Editing a minibinder against a Chloroflexota protein

The target was a carboxymuconolactone decarboxylase-like domain-containing protein from Chloroflexota.

Target sequence: MARVEQLTDTADIDEKFHHIVKEIIGSRGRISGPFSVLLHSPEIAGRTAHLGEFIRFESTLDDDIRELAIIGAAKEMNCDYEWSGHVTIARNAGVPENVLETVRMSGNITDLDHKYQIVISYGRELLGKKRVTDETYSAAHQLFGTQGITELTTTYGYYSMLACVLNAFEVMPEPGKETLSR

Starting binder: SRRAAGEALIRIADELLAEAADDEDYLREQLLKLRHLARKIRDTSPDLSDRLRETARRVVEIIREN

Backbone model:
Amino acid sequence: MARVEQLTDTADIDEKFHHIVKEIIGSRGRISGPFSVLLHSPEIAGRTAHLGEFIRFESTLDDDIRELAIIGAAKEMNCDYEWSGHVTIARNAGVPENVLETVRMSGNITDLDHKYQIVISYGRELLGKKRVTDETYSAAHQLFGTQGITELTTTYGYYSMLACVLNAFEVMPEPGKETLSR
Amino acid sequence: SRRAAGEALIRIADELLAEAADDEDYLREQLLKLRHLARKIRDTSPDLSDRLRETARRVVEIIREN
Repeated sequence: MARVEQLTDTADIDEKFHHIVKEIIGSRGRISGPFSVLLHSPEIAGRTAHLGEFIRFESTLDDDIRELAIIGAAKEMNCDYEWSGHVTIARNAGVPENVLETVRMSGNITDLDHKYQIVISYGRELLGKKRVTDETYSAAHQLFGTQGITELTTTYGYYSMLACVLNAFEVMPEPGKETLSR
Repeated sequence: SRRAAGEALIRIADELLAEAADDEDYLREQLLKLRHLARKIRDTSPDLSDRLRETARRVVEIIREN
């Protein structure tokens, strides 16, 4: 059970914020997950959703790269909800199963395709060590350019923020979903 | 460009429809991408926006059949 009521429509939300609720439903189909608790602060929820639209739908990153970053953030934050919501999307976006398993287990990356080595190293360094080494930064910049590395970095940060929300309010994955423990 | 991205997204969705893909989370993510881009380009590329909306309706049909 989440620590606060999960809000899924305009009920119990001040009428002046109902446009925010409608915008989130319009772009996301429904209110679930982190937005169901963020809506206790409607302005935060709306601005978070707006940034999320760019990251999910307008980023210059290829789908496999973006989804790999998302599940990487979920792993670093130990967030089962975020992992379970994205692992099958990542698989269908073309992330190989051995890459997903390497992320889940904090495994060795040396046998992975180069692009996946760099994305995983970037996230582990950024989120785990709190600084990215010159070597990893240069390799990511070479792959993605300045705009792409800006979007990659922001994707890691955005999903780390969502993981904080999910973990703090104890939002649990739907029953039967694939989690970090399997 | 947004036009090139829209045409690529339609091609991906057509392949998913032809393969009768059944991963609901993935299908819903593609549906949301199609709707998002259709809204963004409605005024500048209305023909492509209409194609994206039609593709989105076909994805809804696949989701309902699963």

All structures and binding effects were computed rather than measured, and may be mistaken.

Round 1 put E29D and H36N on the binder: predicted binding was down against the starting design. E29 had formed a salt bridge with target R56, while H36 lay against target E53, F57 and E58. The shorter replacements may have lacked reach, but the variant could not be placed reliably.

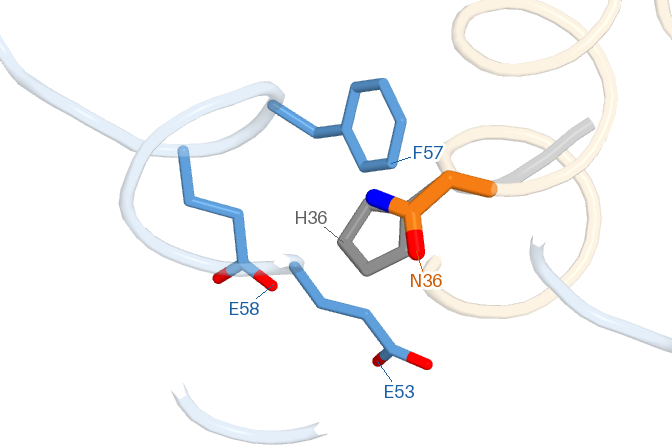
H36N beside target E53, F57 and E58, with the old side chain gray, the new one orange and target residues blue. Each close-up shows one of several predicted models, with close polar atoms joined by dashes; the text goes by what most predictions agree on, which may be fewer bonds.

Round 2 made one edit, K33L, and the predicted outcome was a decline in binding. K33 had rested on target F57 and paired with target D63. No dependable pose emerged, though leucine's inability to form that salt bridge was a plausible cause.

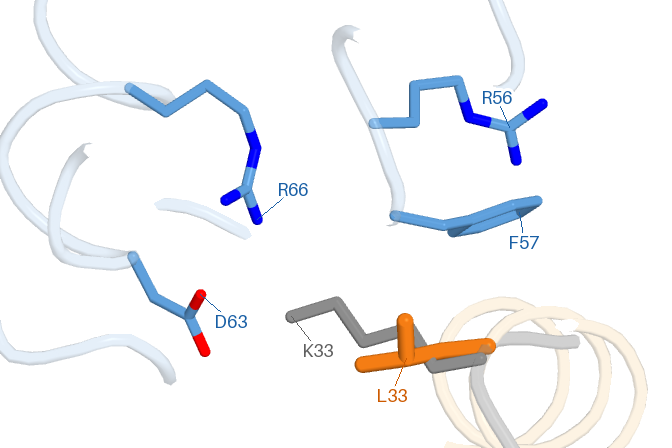
K33L overlaid on the earlier pose, with target R56, F57, D63 and R66.

In round 3, modelled binding after L32N and R39I was reduced. L32 had packed against target R28 and F57, whereas R39 only grazed the target. With the new pose uncertain, neither edit could be singled out.

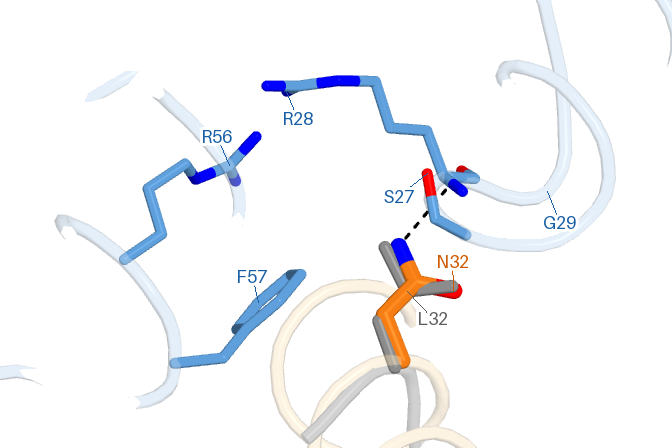
L32N with target S27, R28, G29, R56 and F57.

What A5K did to predicted binding in round 4 was improve it. The alanine in helix 1 had made no lasting contact, but the longer lysine hydrogen-bonded to the backbone of target F57, probably giving that helix another anchor. A5K entered the working design.

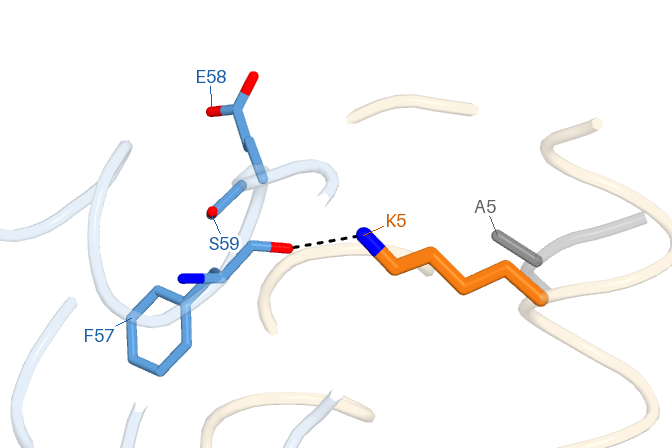
A5K with target F57, E58 and S59.

In the D25S variant of round 5, predicted recognition of the target was poorer than in the working design. D25, early in helix 2, had touched target I89 and formed a salt bridge with target K177. Losing the charge may have mattered, although serine's contacts were unresolved.

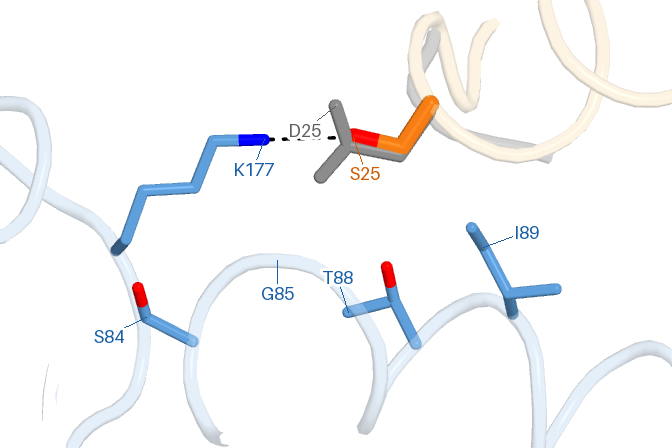
D25S with target S84, G85, T88, I89 and K177.

Round 6 put K5H and D25F on the binder: predicted binding fell sharply. The edits replaced both the lysine that reached target F57's backbone and the acid paired with target K177. No trustworthy pose showed what either ring did instead.

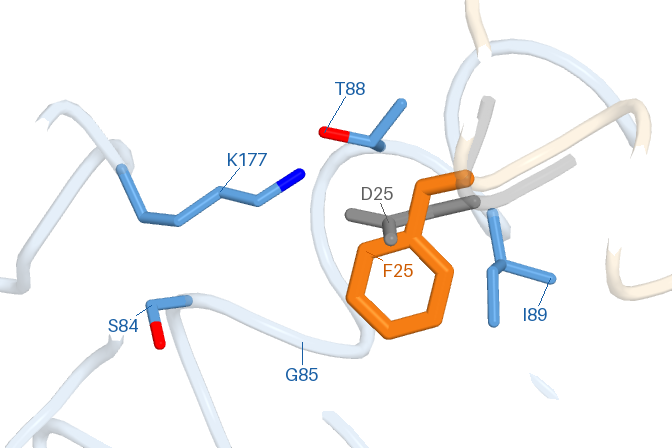
D25F with target S84, G85, T88, I89 and K177.

Round 7 made two edits in helix 2, K33R and L37F, and the computed outcome was an improvement. Arginine kept lysine's contacts with target F57 and D63, still near the like charge of target R66. F37 settled against target F57 and E58, where leucine had made no steady contact, suggesting useful added packing. Binder K5 now bonded to target S59's backbone, and R2 took over from K40 in pairing with target E58. Both edits were kept.

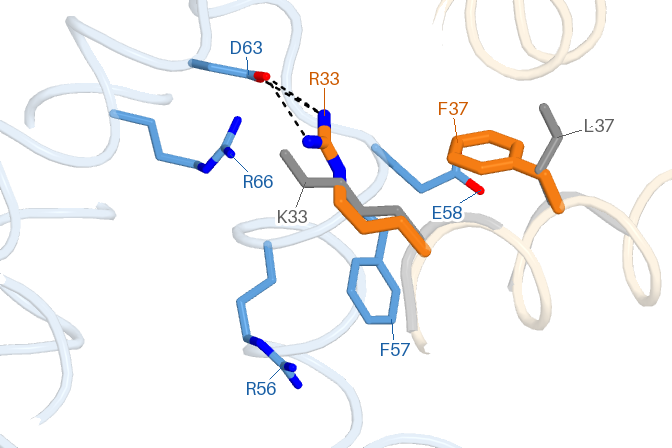
K33R and L37F with target R56, F57, E58, D63 and R66.

In round 8, predicted binding after R2L, I12Y and F37R was greatly reduced. L2 gave up the salt bridge to target E58, R37 traded aromatic packing for a hydrogen bond to target F57's backbone, and Y12 merely brushed target N92. The losses around F57 and E58 probably outweighed the new bond.

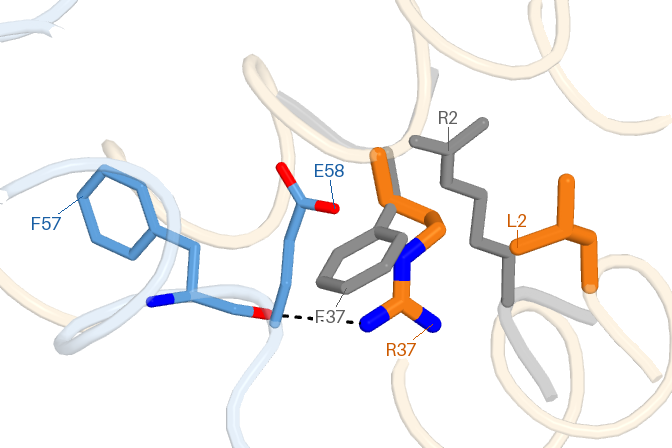
F37R and R2L with target F57 and E58.

What H36Y and I62V did to modelled binding in round 9 was essentially nothing. Tyrosine kept the packing on target F57 and E58 and the hydrogen bond to E58, but lost histidine's contacts with target E53. Position 62, in helix 3, stayed out of contact. Neither edit was kept.

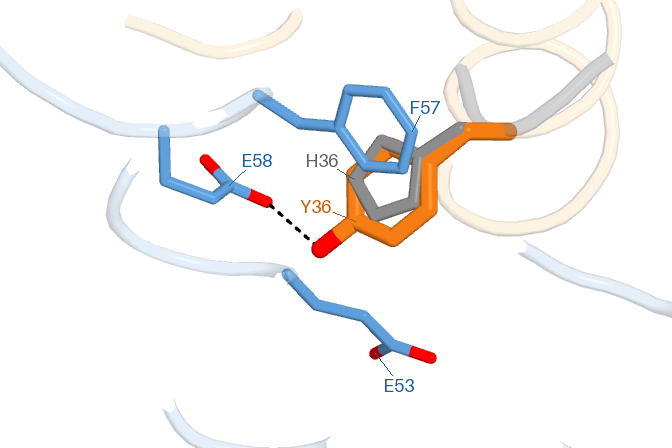
H36Y with target E53, F57 and E58.

In round 10's K5L, L32D and H36I variant, predicted recognition was far poorer, with no reliable pose. The side chains of L5 and I36 could not replace the hydrogen bonds to target S59, E53 and E58. D32 also put a charge where leucine had met target R28 and F57, possibly adding a cost for shedding water.

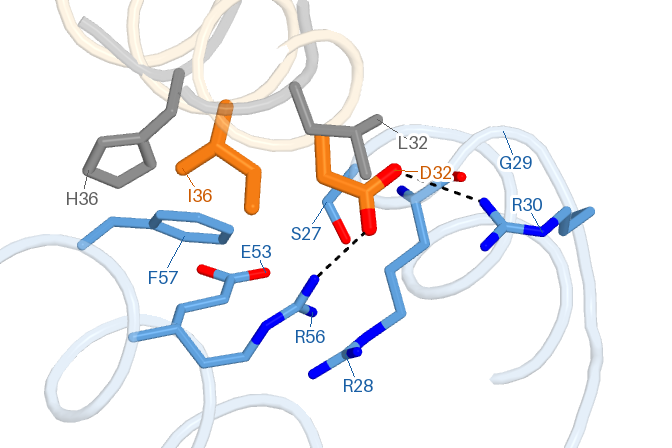
L32D and H36I with target residues including R28, E53 and F57.

Round 11 put E29A and R33M on the binder: computed binding was far below the working design's. The edits removed the charged partners of target R56 and D63. The complex could not be modelled with confidence, but the result echoed rounds 1 and 2 in suggesting that these salt bridges helped seat helix 2.

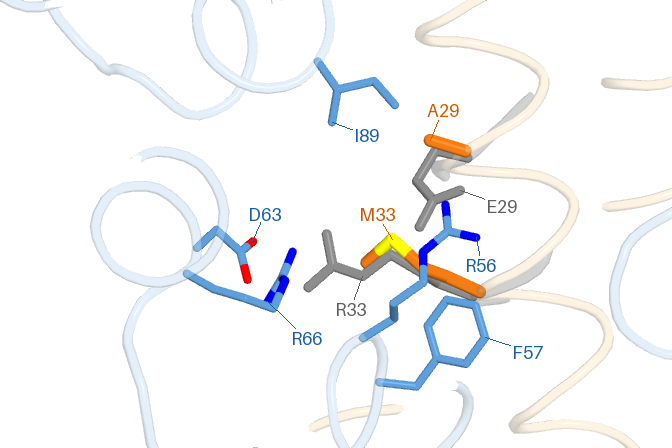
R33M and E29A with target R56, F57, D63, R66 and I89.

Round 12 made three edits, A21M, L32N and H36Y, and the predicted outcome was better binding. M21, in the loop before helix 2, gained packing against target N92. N32 kept leucine's contacts with target R28 and F57 and added a hydrogen bond to R28's backbone, while Y36 preserved the bond to target E58. L32N and H36Y had brought no gain in other combinations, so the credit could not be divided. All three were carried forward.

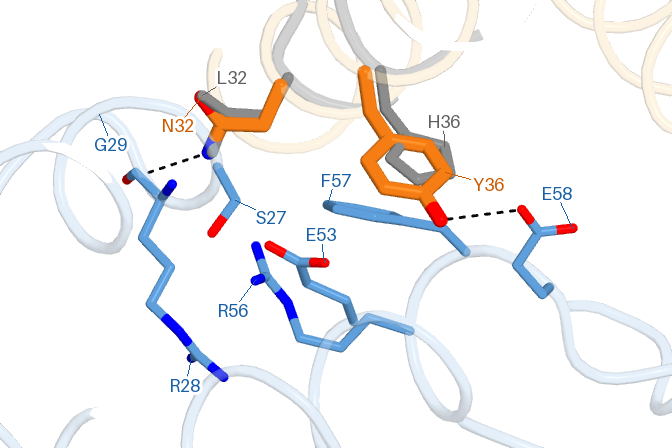
L32N and H36Y with target residues including R28, E53, F57 and E58.

In round 13, predicted binding after A13G and D25Y was improved. Position 13 made no steady contact either way. Y25 gave up aspartate's salt bridge but spread across target S84, G85, I89, E174 and K177, hydrogen-bonding to E174. That coverage may have repaid the lost charge as the small serine could not. Round 6's phenylalanine lacked the hydroxyl but came with K5H, which clouded the comparison. A13G and D25Y joined the working design.

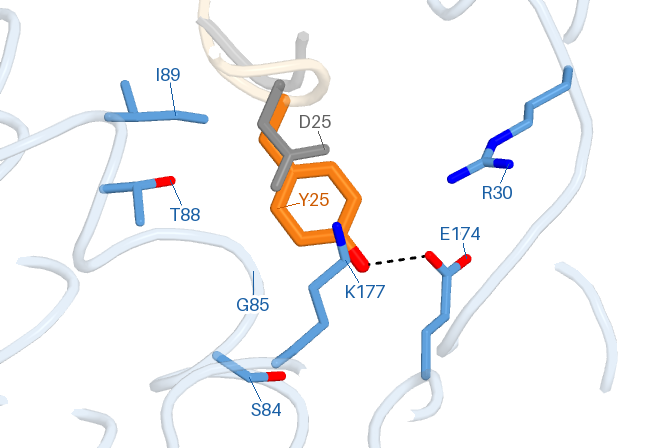
D25Y with target residues including S84, G85, I89, E174 and K177.

What R33A and F37L did to predicted binding in round 14 was reduce it. A33 still touched target F57 but lost the salt bridge to target D63, and L37 only skimmed F57. Both charge pairing and packing may have contributed to the decline.

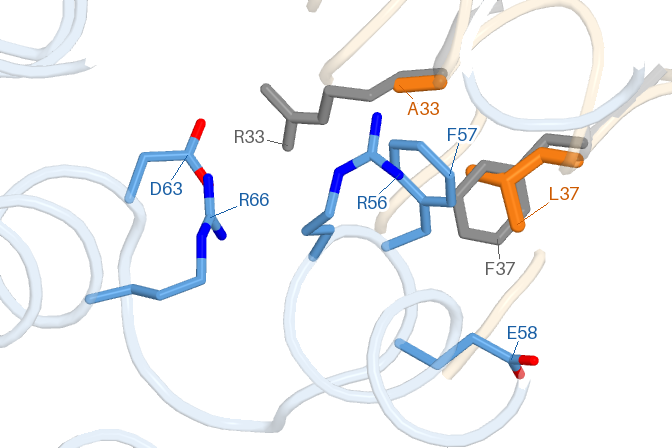
R33A and F37L with target R56, F57, E58, D63 and R66.

In round 15's Y26H and Y36F variant, modelled recognition was much poorer. H26 retained contact with target N92 but not I89. F36 still packed against the target but had no hydroxyl to bond to E58, and binder R2 ceded its E58 salt bridge to K40. Rings alone seemed insufficient, though the two edits were not separated.

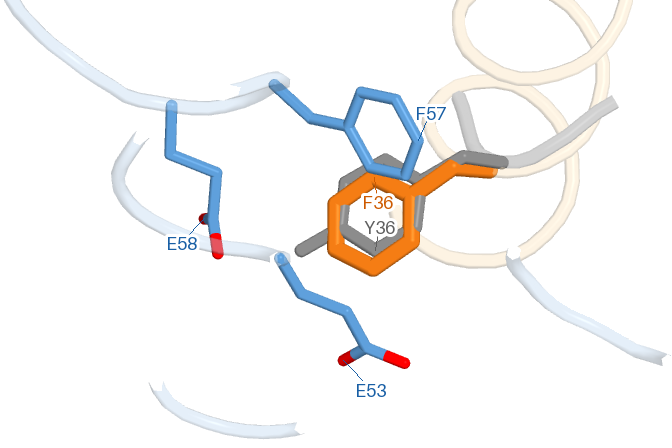
Y36F with target E53, F57 and E58.

Round 16 put E24W, Y26T and Y36H on the binder: predicted binding dropped steeply, and the pose was uncertain. E24 had paired with target K177, and Y26 had covered target I89 and N92. Histidine had served at position 36 before, so the other two edits were the likelier causes.

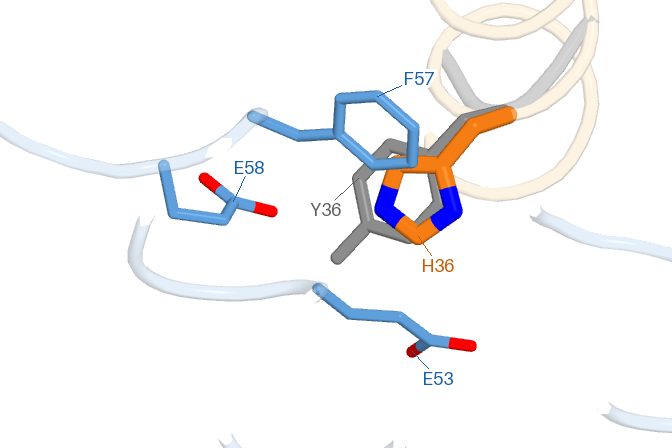
Y36H overlaid on the earlier pose, with target E53, F57 and E58.

Round 17 made the edits R2M, K5L and E24R, and the computed outcome was a large decline. None of the new side chains held a target contact. Helix 1 lost its salt bridge to target E58 and its hydrogen bond to target S59, while the charge reversal at 24 ended the pairing with target K177. Together these losses probably explained the fall.

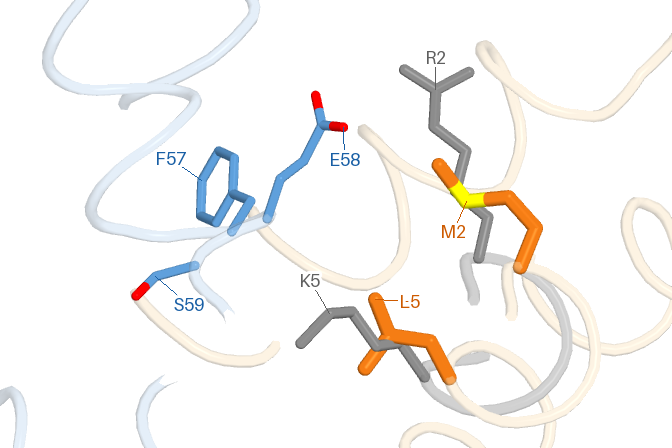
K5L and R2M with target F57, E58 and S59.

The best design came from round 13 and was predicted to bind far better than the start. It carried A5K, A13G, A21M, D25Y, L32N, K33R, H36Y and L37F.

Final binder: SRRAKGEALIRIGDELLAEAMDDEYYLREQLNRLRYFARKIRDTSPDLSDRLRETARRVVEIIREN

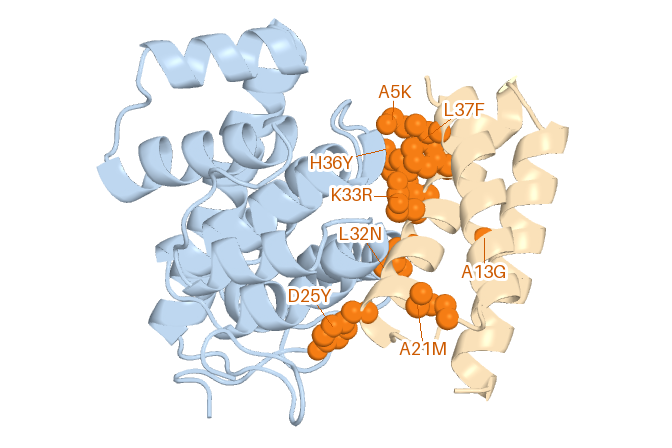
The final complex, with the target pale blue, the binder pale orange and side chains that differ from the start as orange spheres.

Overall, the predictions favored a binder that surrounded target F57 and E58, with phenylalanine at 37, a hydrogen-bonding ring at 36 (tyrosine or histidine), and long positive side chains at 2 and 5. Nearby, they favored glutamate at 29 for target R56, arginine or lysine at 33 for target D63, and asparagine or leucine at 32 against target R28. At the other end of the site, binder Y25 and Y26 covered target I89, supported by M21 on target N92, D23 on target T88 and E24 on target K177.

Only A5K's benefit was isolated, so the other gains belonged to combinations. The predictions argued against swapping the charges at binder positions 2, 5, 29 and 33 for nonpolar groups, shrinking Y26 or F37, removing the hydrogen-bonding group at 36, or dropping the charge at 25 without gaining contacts in return.